Q: The target is a Clp R domain-containing protein from Actinomycetota: MFERFTEGARQVVVLAQDEARKLCHHYIGTEHLLLGLLVEGRGPAAQVLDERGLRAADLRRRILLIVGGEGLDPEALATLGIDLDEVRRATESAFGPGALDSTGRKPPTGHIPFTPRAKKVLELSLREAQRLQHGSIGTGHILLGLIREGKGVAAKVLADVGCDLDGLRDDITRMIEPTTE

The starting minibinder is: SKISKEDAKKLLKLAKRIARKYAPKNPKFAAKFVLKIIAYLLSNGYEDEELDKEEDEALKILSQ

Modelled complex:
Amino acid sequence: MFERFTEGARQVVVLAQDEARKLCHHYIGTEHLLLGLLVEGRGPAAQVLDERGLRAADLRRRILLIVGGEGLDPEALATLGIDLDEVRRATESAFGPGALDSTGRKPPTGHIPFTPRAKKVLELSLREAQRLQHGSIGTGHILLGLIREGKGVAAKVLADVGCDLDGLRDDITRMIEPTTE
Amino acid sequence: SKISKEDAKKLLKLAKRIARKYAPKNPKFAAKFVLKIIAYLLSNGYEDEELDKEEDEALKILSQ
């Protein structure tokens, strides 16, 4: 339950689920929380990310490059010299027919679960709000939680675009720290 | 449709074996293959923190 979350922070979570669904991902990872922060567009997290030139379309493209598209494409595997039949047989022996195929490209419906790492980001968001002696968890605290967790696909995407995590932490902290008044 | 813990661990072990076989030839493919299997496990209800360690190793390879 997100009782301590501000309206903006709750919207980030809703948008993260929407982004996962849009990408046909059946889980909400740190990469989707990052997209949610940017797409939310109004809070301090969006402002800091926007000032760094981050664009949602570019982040989606980079996410797909890292976690791949739906299924493993046989033609791409063949160009890399990988025996797709061997890989397919081993994988389908364990999971049944179609485990590697793109036939499961339907968007998820209903509830989409958080990954363990994404749950940790949300837990760290609370700890960041507590550290700053803030009574609620805003979008800036979610960004701080994401930086503090520091790994996963979101961290890789930020590193790939040259975003300095220490600098990002300083910028967002400066923006939200004075709110105690 | 929820995957059992036993089957999930078998799949992860199999995925790592396949990734290890192909890693000398194409380490980034091996890493992406592991990430795909992690995504499949998450989508089928396996939410063990073990997956974080495997994700970290794969992403490190993709960053090289």
């Amino acid at each position: 339950m997100f009782e301590r979350f501000t309206e903006g922070a709750r919207q980030v979570v809703v948008l993260a689920q929407d982004e996962a669904r849009k990408l046909c991902h059946h889980y909400i990872g740190t990469e989707h929380l990052l997209l949610g922060l940017l797409v939310e567009g109004r809070g301090p997290a969006a402002q800091v990310l926007d000032e760094r030139g981050l664009r949602a379309a570019d982040l989606r493209r980079r996410i797909l490059l890292i976690v791949g598209g739906e299924g493993l494409d046989p033609e791409a595997l063949a160009t890399l010299g990988i025996d797709l039949d061997e890989v397919r047989r081993a994988t389908e022996s364990a999971f049944g027919p179609g485990a590697l195929d793109s036939t499961g490209r339907k968007p998820p419906t209903g509830h989409i679960p958080f990954t363990p790492r994404a749950k940790k980001v949300l837990e760290l968001s609370l700890r960041e709000a507590q550290r700053l002696q803030h009574g609620s968890i805003g979008t800036g605290h979610i960004l701080l939680g994401l930086i503090r967790e520091g790994k996963g696909v979101a961290a890789k995407v930020l590193a790939d675009v040259g975003c300095d995590l220490d600098g990002l932490r300083d910028d967002i902290t400066r923006m939200i720290e004075p709110t105690t008044e | 449709s929820k995957i059992s813990k036993e089957d999930a661990k078998k799949l992860l072990k199999l995925a790592k074996r396949i990734a290890r076989k192909y890693a000398p030839k194409n380490p980034k493919f091996a890493a992406k293959f592991v990430l795909k299997i992690i995504a499949y496990l998450l989508s089928n209800g396996y939410e063990d923190e073990e997956l974080d360690k495997e994700e970290d190793e794969a992403l490190k390879i993709l960053s090289q």

A: All structures and binding outcomes here are computed predictions, not assay measurements.

Q: The first round mutates the binder with L11Y and L59W. L11 rests against target F95, and L59 against target G152, V153 and K156. Is the predicted effect on affinity enhancing, neutral or detrimental?

A: Strongly detrimental. No reliable bound arrangement emerges. Either aromatic ring may be too bulky for a leucine's space.

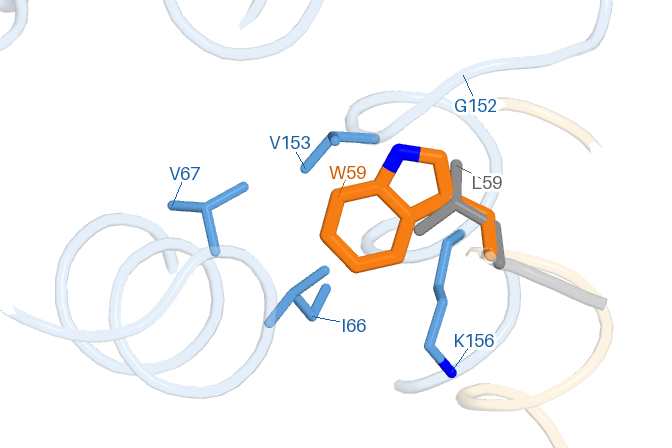
L59W overlaid on the parent's pose near target G152, V153 and K156, with the old side chain gray, the new one orange and target residues blue. The close-ups each come from a single predicted structure, whose polar contacts are dashed; the text goes by what most predictions agree on, which may be fewer bonds.

Q: L14 contacts target A90, and S63 hydrogen-bonds to target K156. Might L14W with S63Q make a weaker predicted binder?

A: Yes, far weaker, with no dependable pose. Tryptophan may crowd the target helix, though glutamine could share the blame.

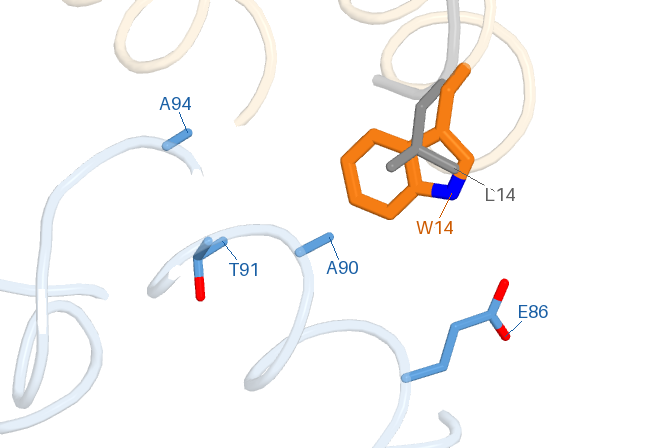
L14W beside target E86, A90 and T91.

Q: K25 grazes target L80 and G81, and D48 grazes target P116. Do K25D and D48S compromise predicted binding?

A: Yes. Neither new residue holds a contact, and binder N26 loses target L80. Shorter side chains may fall out of reach.

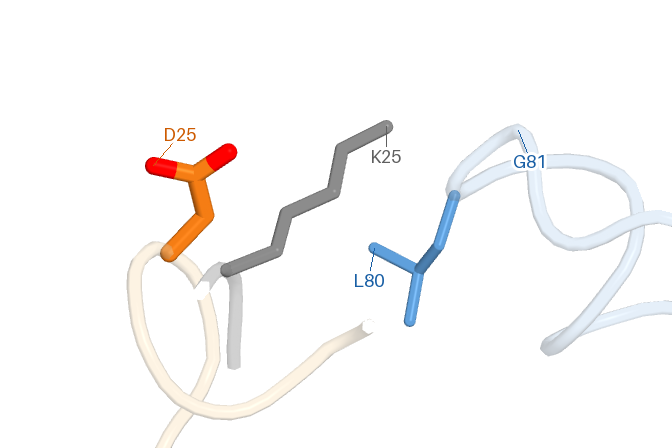
K25D near target L80 and G81.

Q: F29 lies against target L77 and I82, and S43 against target H26. How would you classify F29N with S43N?

A: About neutral in the model, so the parent sequence stays. The pose shifts, and the asparagines hydrogen-bond to the backbone of target L80 and H26, respectively. Binder F33 takes over target L77 and I82, perhaps compensating for the lost ring.

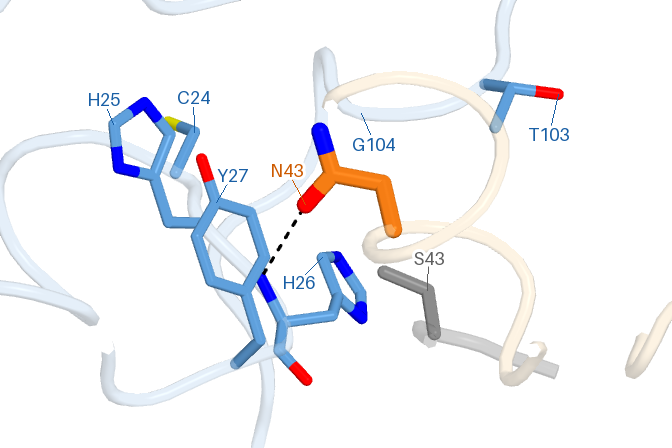
S43N beside target H26 and Y27.

Q: L35 brushes target I66, and E55 forms a salt bridge with target R117. Is the binder predicted to be weaker with L35M and E55Q?

A: Not weaker, roughly equivalent, and neither mutation is kept. Methionine only skims target I66, V67 and V153. Glutamine hydrogen-bonds to target R117, suggesting that position 55 can manage without a charge.

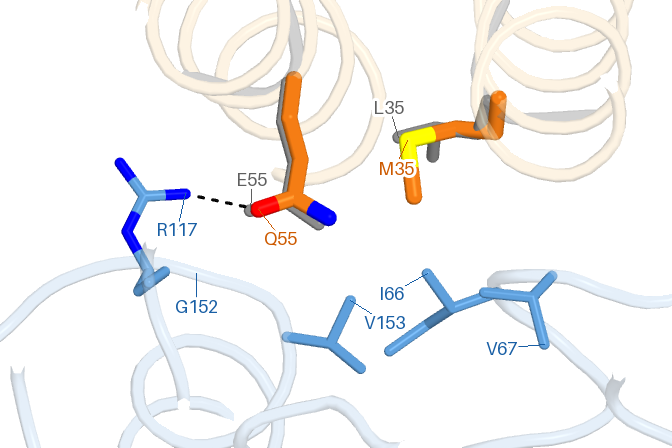
E55Q and L35M with target I66, V67, R117 and V153.

Q: A39 touches target Y27, and D48 lightly meets target P116. Do A39P and D48E compromise modelled binding?

A: They do. Both contacts persist, but binder S43 loses target H26, and binder D56 its salt bridge to target K151. Proline probably distorts the binder's second helix.

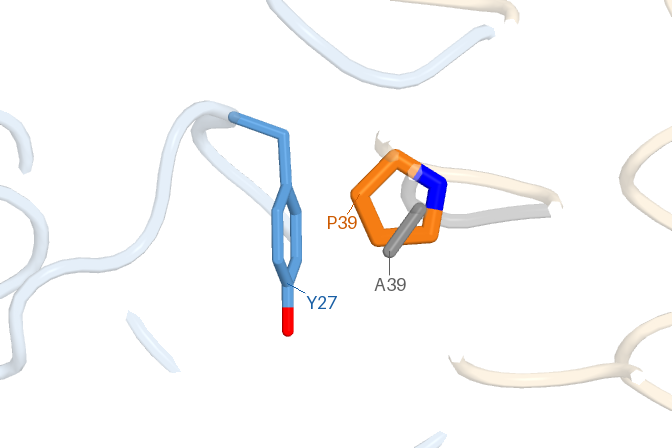
A39P beside target Y27.

Q: E47 forms a salt bridge with target K119, and S63 hydrogen-bonds to target K156. What is the predicted effect of E47K with S63N?

A: Severely detrimental. Asparagine keeps the hydrogen bond, while lysine loses the salt bridge and merely brushes target F114 and P116. Placing a positive charge near target K119 is the likelier problem.

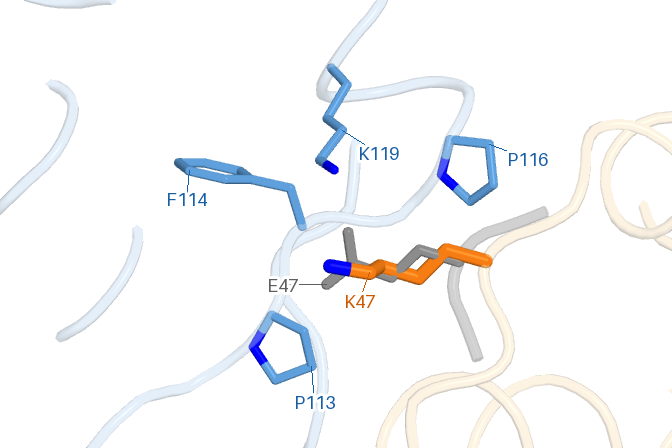
E47K near target F114, P116 and K119.

Q: Y22 contacts target I82 and V87, and F33 contacts target L72 and V87. Might Y22F with F33E weaken predicted binding?

A: Yes, greatly, and the model finds no convincing complex. Burying glutamate among hydrophobic residues is probably costlier than removing tyrosine's hydroxyl.

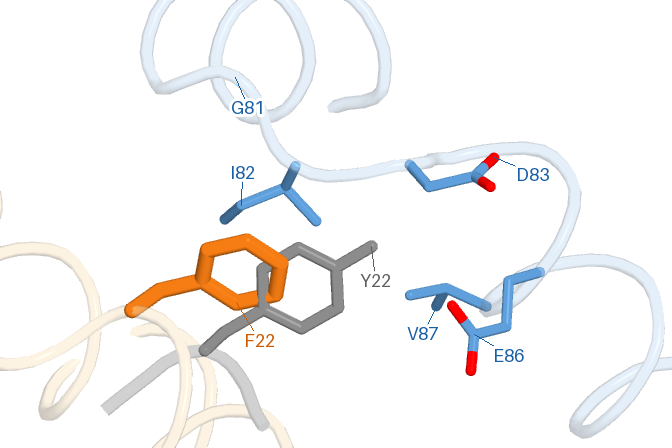
Y22F near target G81, I82 and V87.

Q: S43 meets target H26, and L59 meets target G152, V153 and K156. Do S43N and L59K compromise predicted binding?

A: Yes, badly, leaving no trustworthy pose. S43N was tolerated alongside F29N, so suspicion falls on lysine, which brings positive charge to a snug site beside target K156.

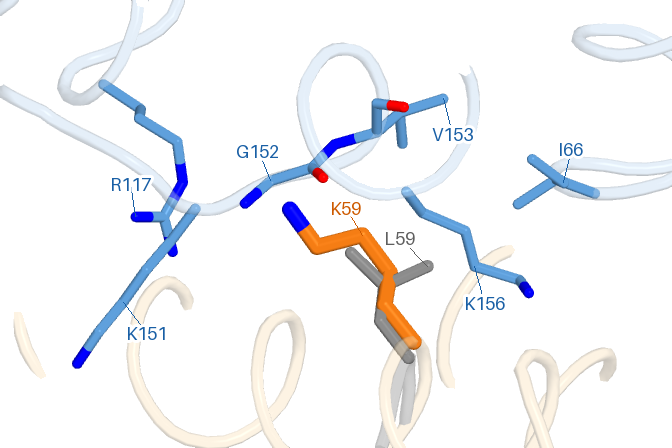
L59K overlaid on the parent's pose near target G152, V153 and K156.

Q: L42 rests against target Y27 and T115, and S43 against target H26. How would you classify L42Y with S43G?

A: Enhancing, by prediction, and this becomes the parent sequence. Tyrosine keeps both contacts and adds target P116, while glycine only grazes target H26 and Y27. The ring may cover more surface as its smaller neighbour makes room.

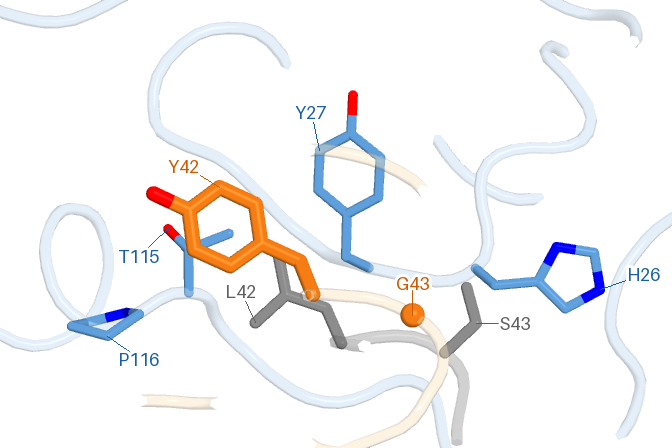
L42Y and S43G with target H26, Y27, T115 and P116.

Q: Y22 now lies against target G81 and I82, hydrogen-bonding to the G81 backbone. Y42 covers target Y27, T115 and P116. Do Y22R and Y42L give a weaker predicted binder?

A: Yes, weaker, although binder D52 gains a salt bridge to target R117. Arginine keeps the hydrogen bond but loses the packing, and leucine loses target P116. Either missing ring could explain the decline.

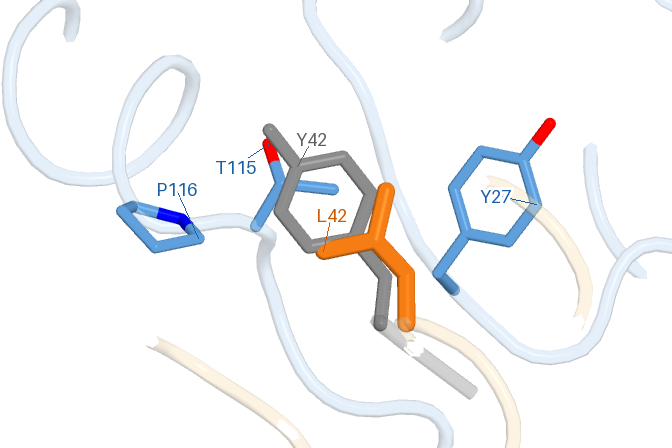
Y42L beside target Y27, T115 and P116.

Q: R17 has no lasting target contact, and G43 skims target H26 and Y27. Do R17Y and G43Y compromise modelled binding?

A: Yes, heavily, and no credible pose remains. Position 43 has accommodated serine, asparagine and glycine, so tyrosine may be too large, though R17Y could contribute.

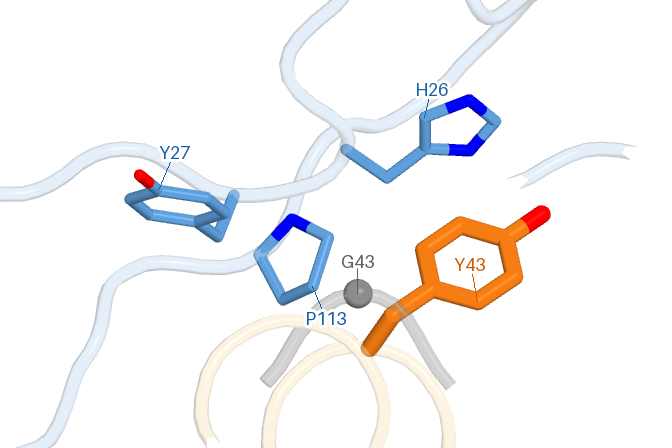
G43Y near target H26, Y27 and P113.

Q: L14 now touches target E86, and D56 forms salt bridges with target R117 and K151. What is the predicted effect of L14I with D56N?

A: Detrimental. Isoleucine contacts target A90, and asparagine touches target K151 but forms neither salt bridge. The lost charge likely outweighs new contacts from binder L62 and S63 to target K156.

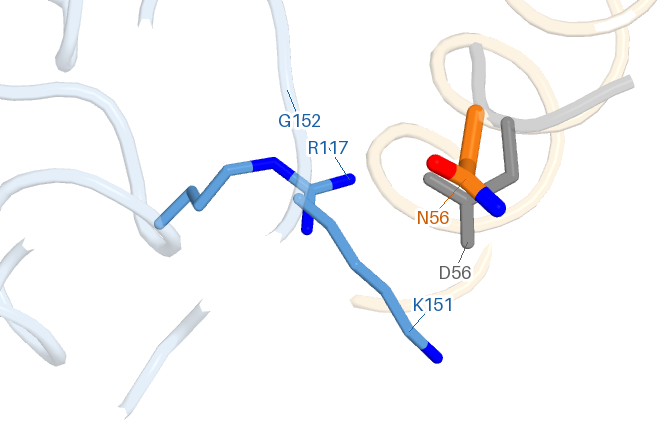
D56N near target R117 and K151.

Q: A39 touches target Y27, and Y40 lies against target F95 and A99. Might A39Y with Y40L weaken predicted binding?

A: It is stronger, in fact, and both mutations join the parent sequence. Y39 spans target Y27 and V67, while L40 meets target T91 and F95. Binder L11 moves from target F95 to T91, and binder Y42 leaves target Y27. Binder L14 and F33 gain target V87 and L84, respectively. Together, the mutations may let the hydrophobic surfaces fit more closely.

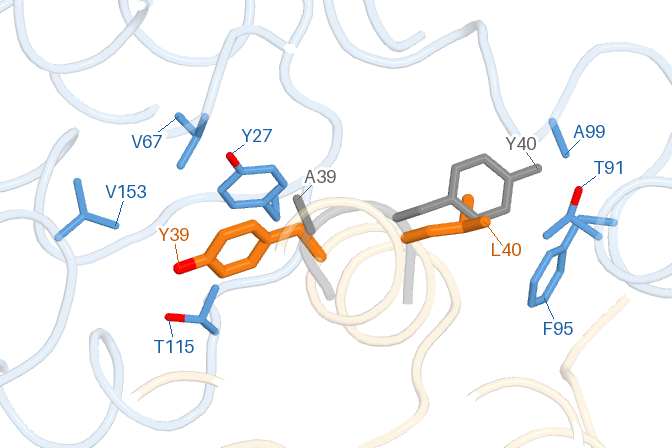
A39Y and Y40L with target Y27, V67, T91 and F95.

Q: Y42 rests against target T115 and P116, and D56 pairs with target R117 and K151. Do Y42K and D56E compromise predicted binding?

A: Yes, substantially. Lysine trades its partners for target Y27, and glutamate keeps only the salt bridge to target K151. Binder Y22 and F29 also lose target I82. Both the missing ring and the longer acid may unsettle the fit.

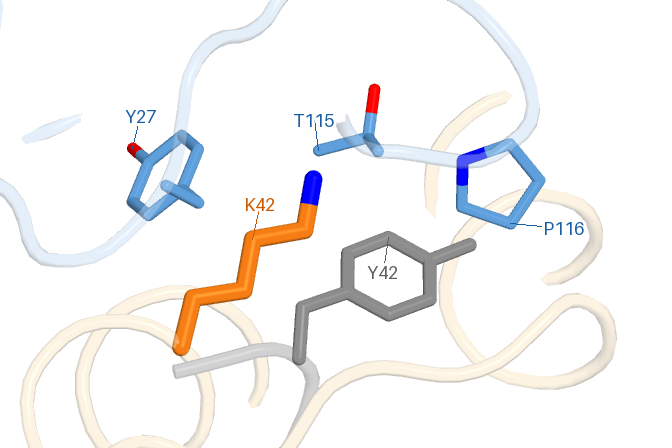
Y42K near target Y27, T115 and P116.

Q: Which design is best overall?

A: The one carrying A39Y, Y40L, L42Y and S43G, predicted to bind far better than the start, with a confidently modelled interface: SKISKEDAKKLLKLAKRIARKYAPKNPKFAAKFVLKIIYLLYGNGYEDEELDKEEDEALKILSQ

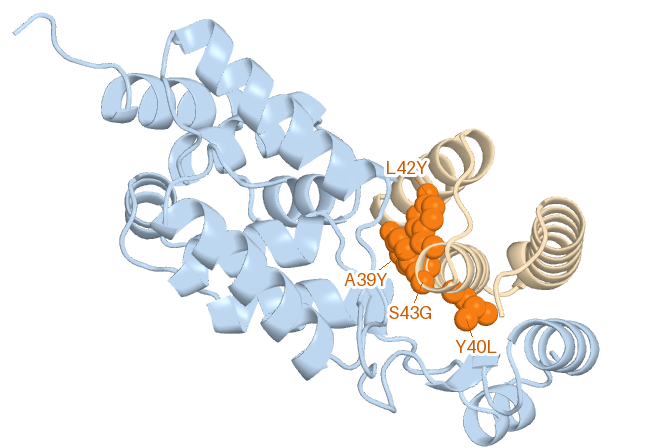
The final complex, with the target pale blue, the binder pale orange and side chains differing from the start as orange spheres.

Q: What does this target want from a binder?

A: The predictions favor a broad hydrophobic face. Binder L11, L14, I18, Y22, F33 and L40 cover the target's surface from I82 to F95, where F29 also contributes but seems replaceable. Tyrosines at binder positions 39 and 42 suit target Y27, V67, T115 and P116, with a small residue at 43. Leucine at binder position 59 fits against target G152, V153 and K156.

They also favor acids facing the target's basic residues: binder E47 for target K119, and binder D56 for target R117 and K151. Binder position 55 tolerates a neutral amide.

Mutations came in pairs, so individual blame is inferred. The predictions argue against large rings at binder positions 11, 14, 43 and 59, charge at 33 or 59, lysine at 42 or 47, proline at 39, and neutralizing or lengthening D56.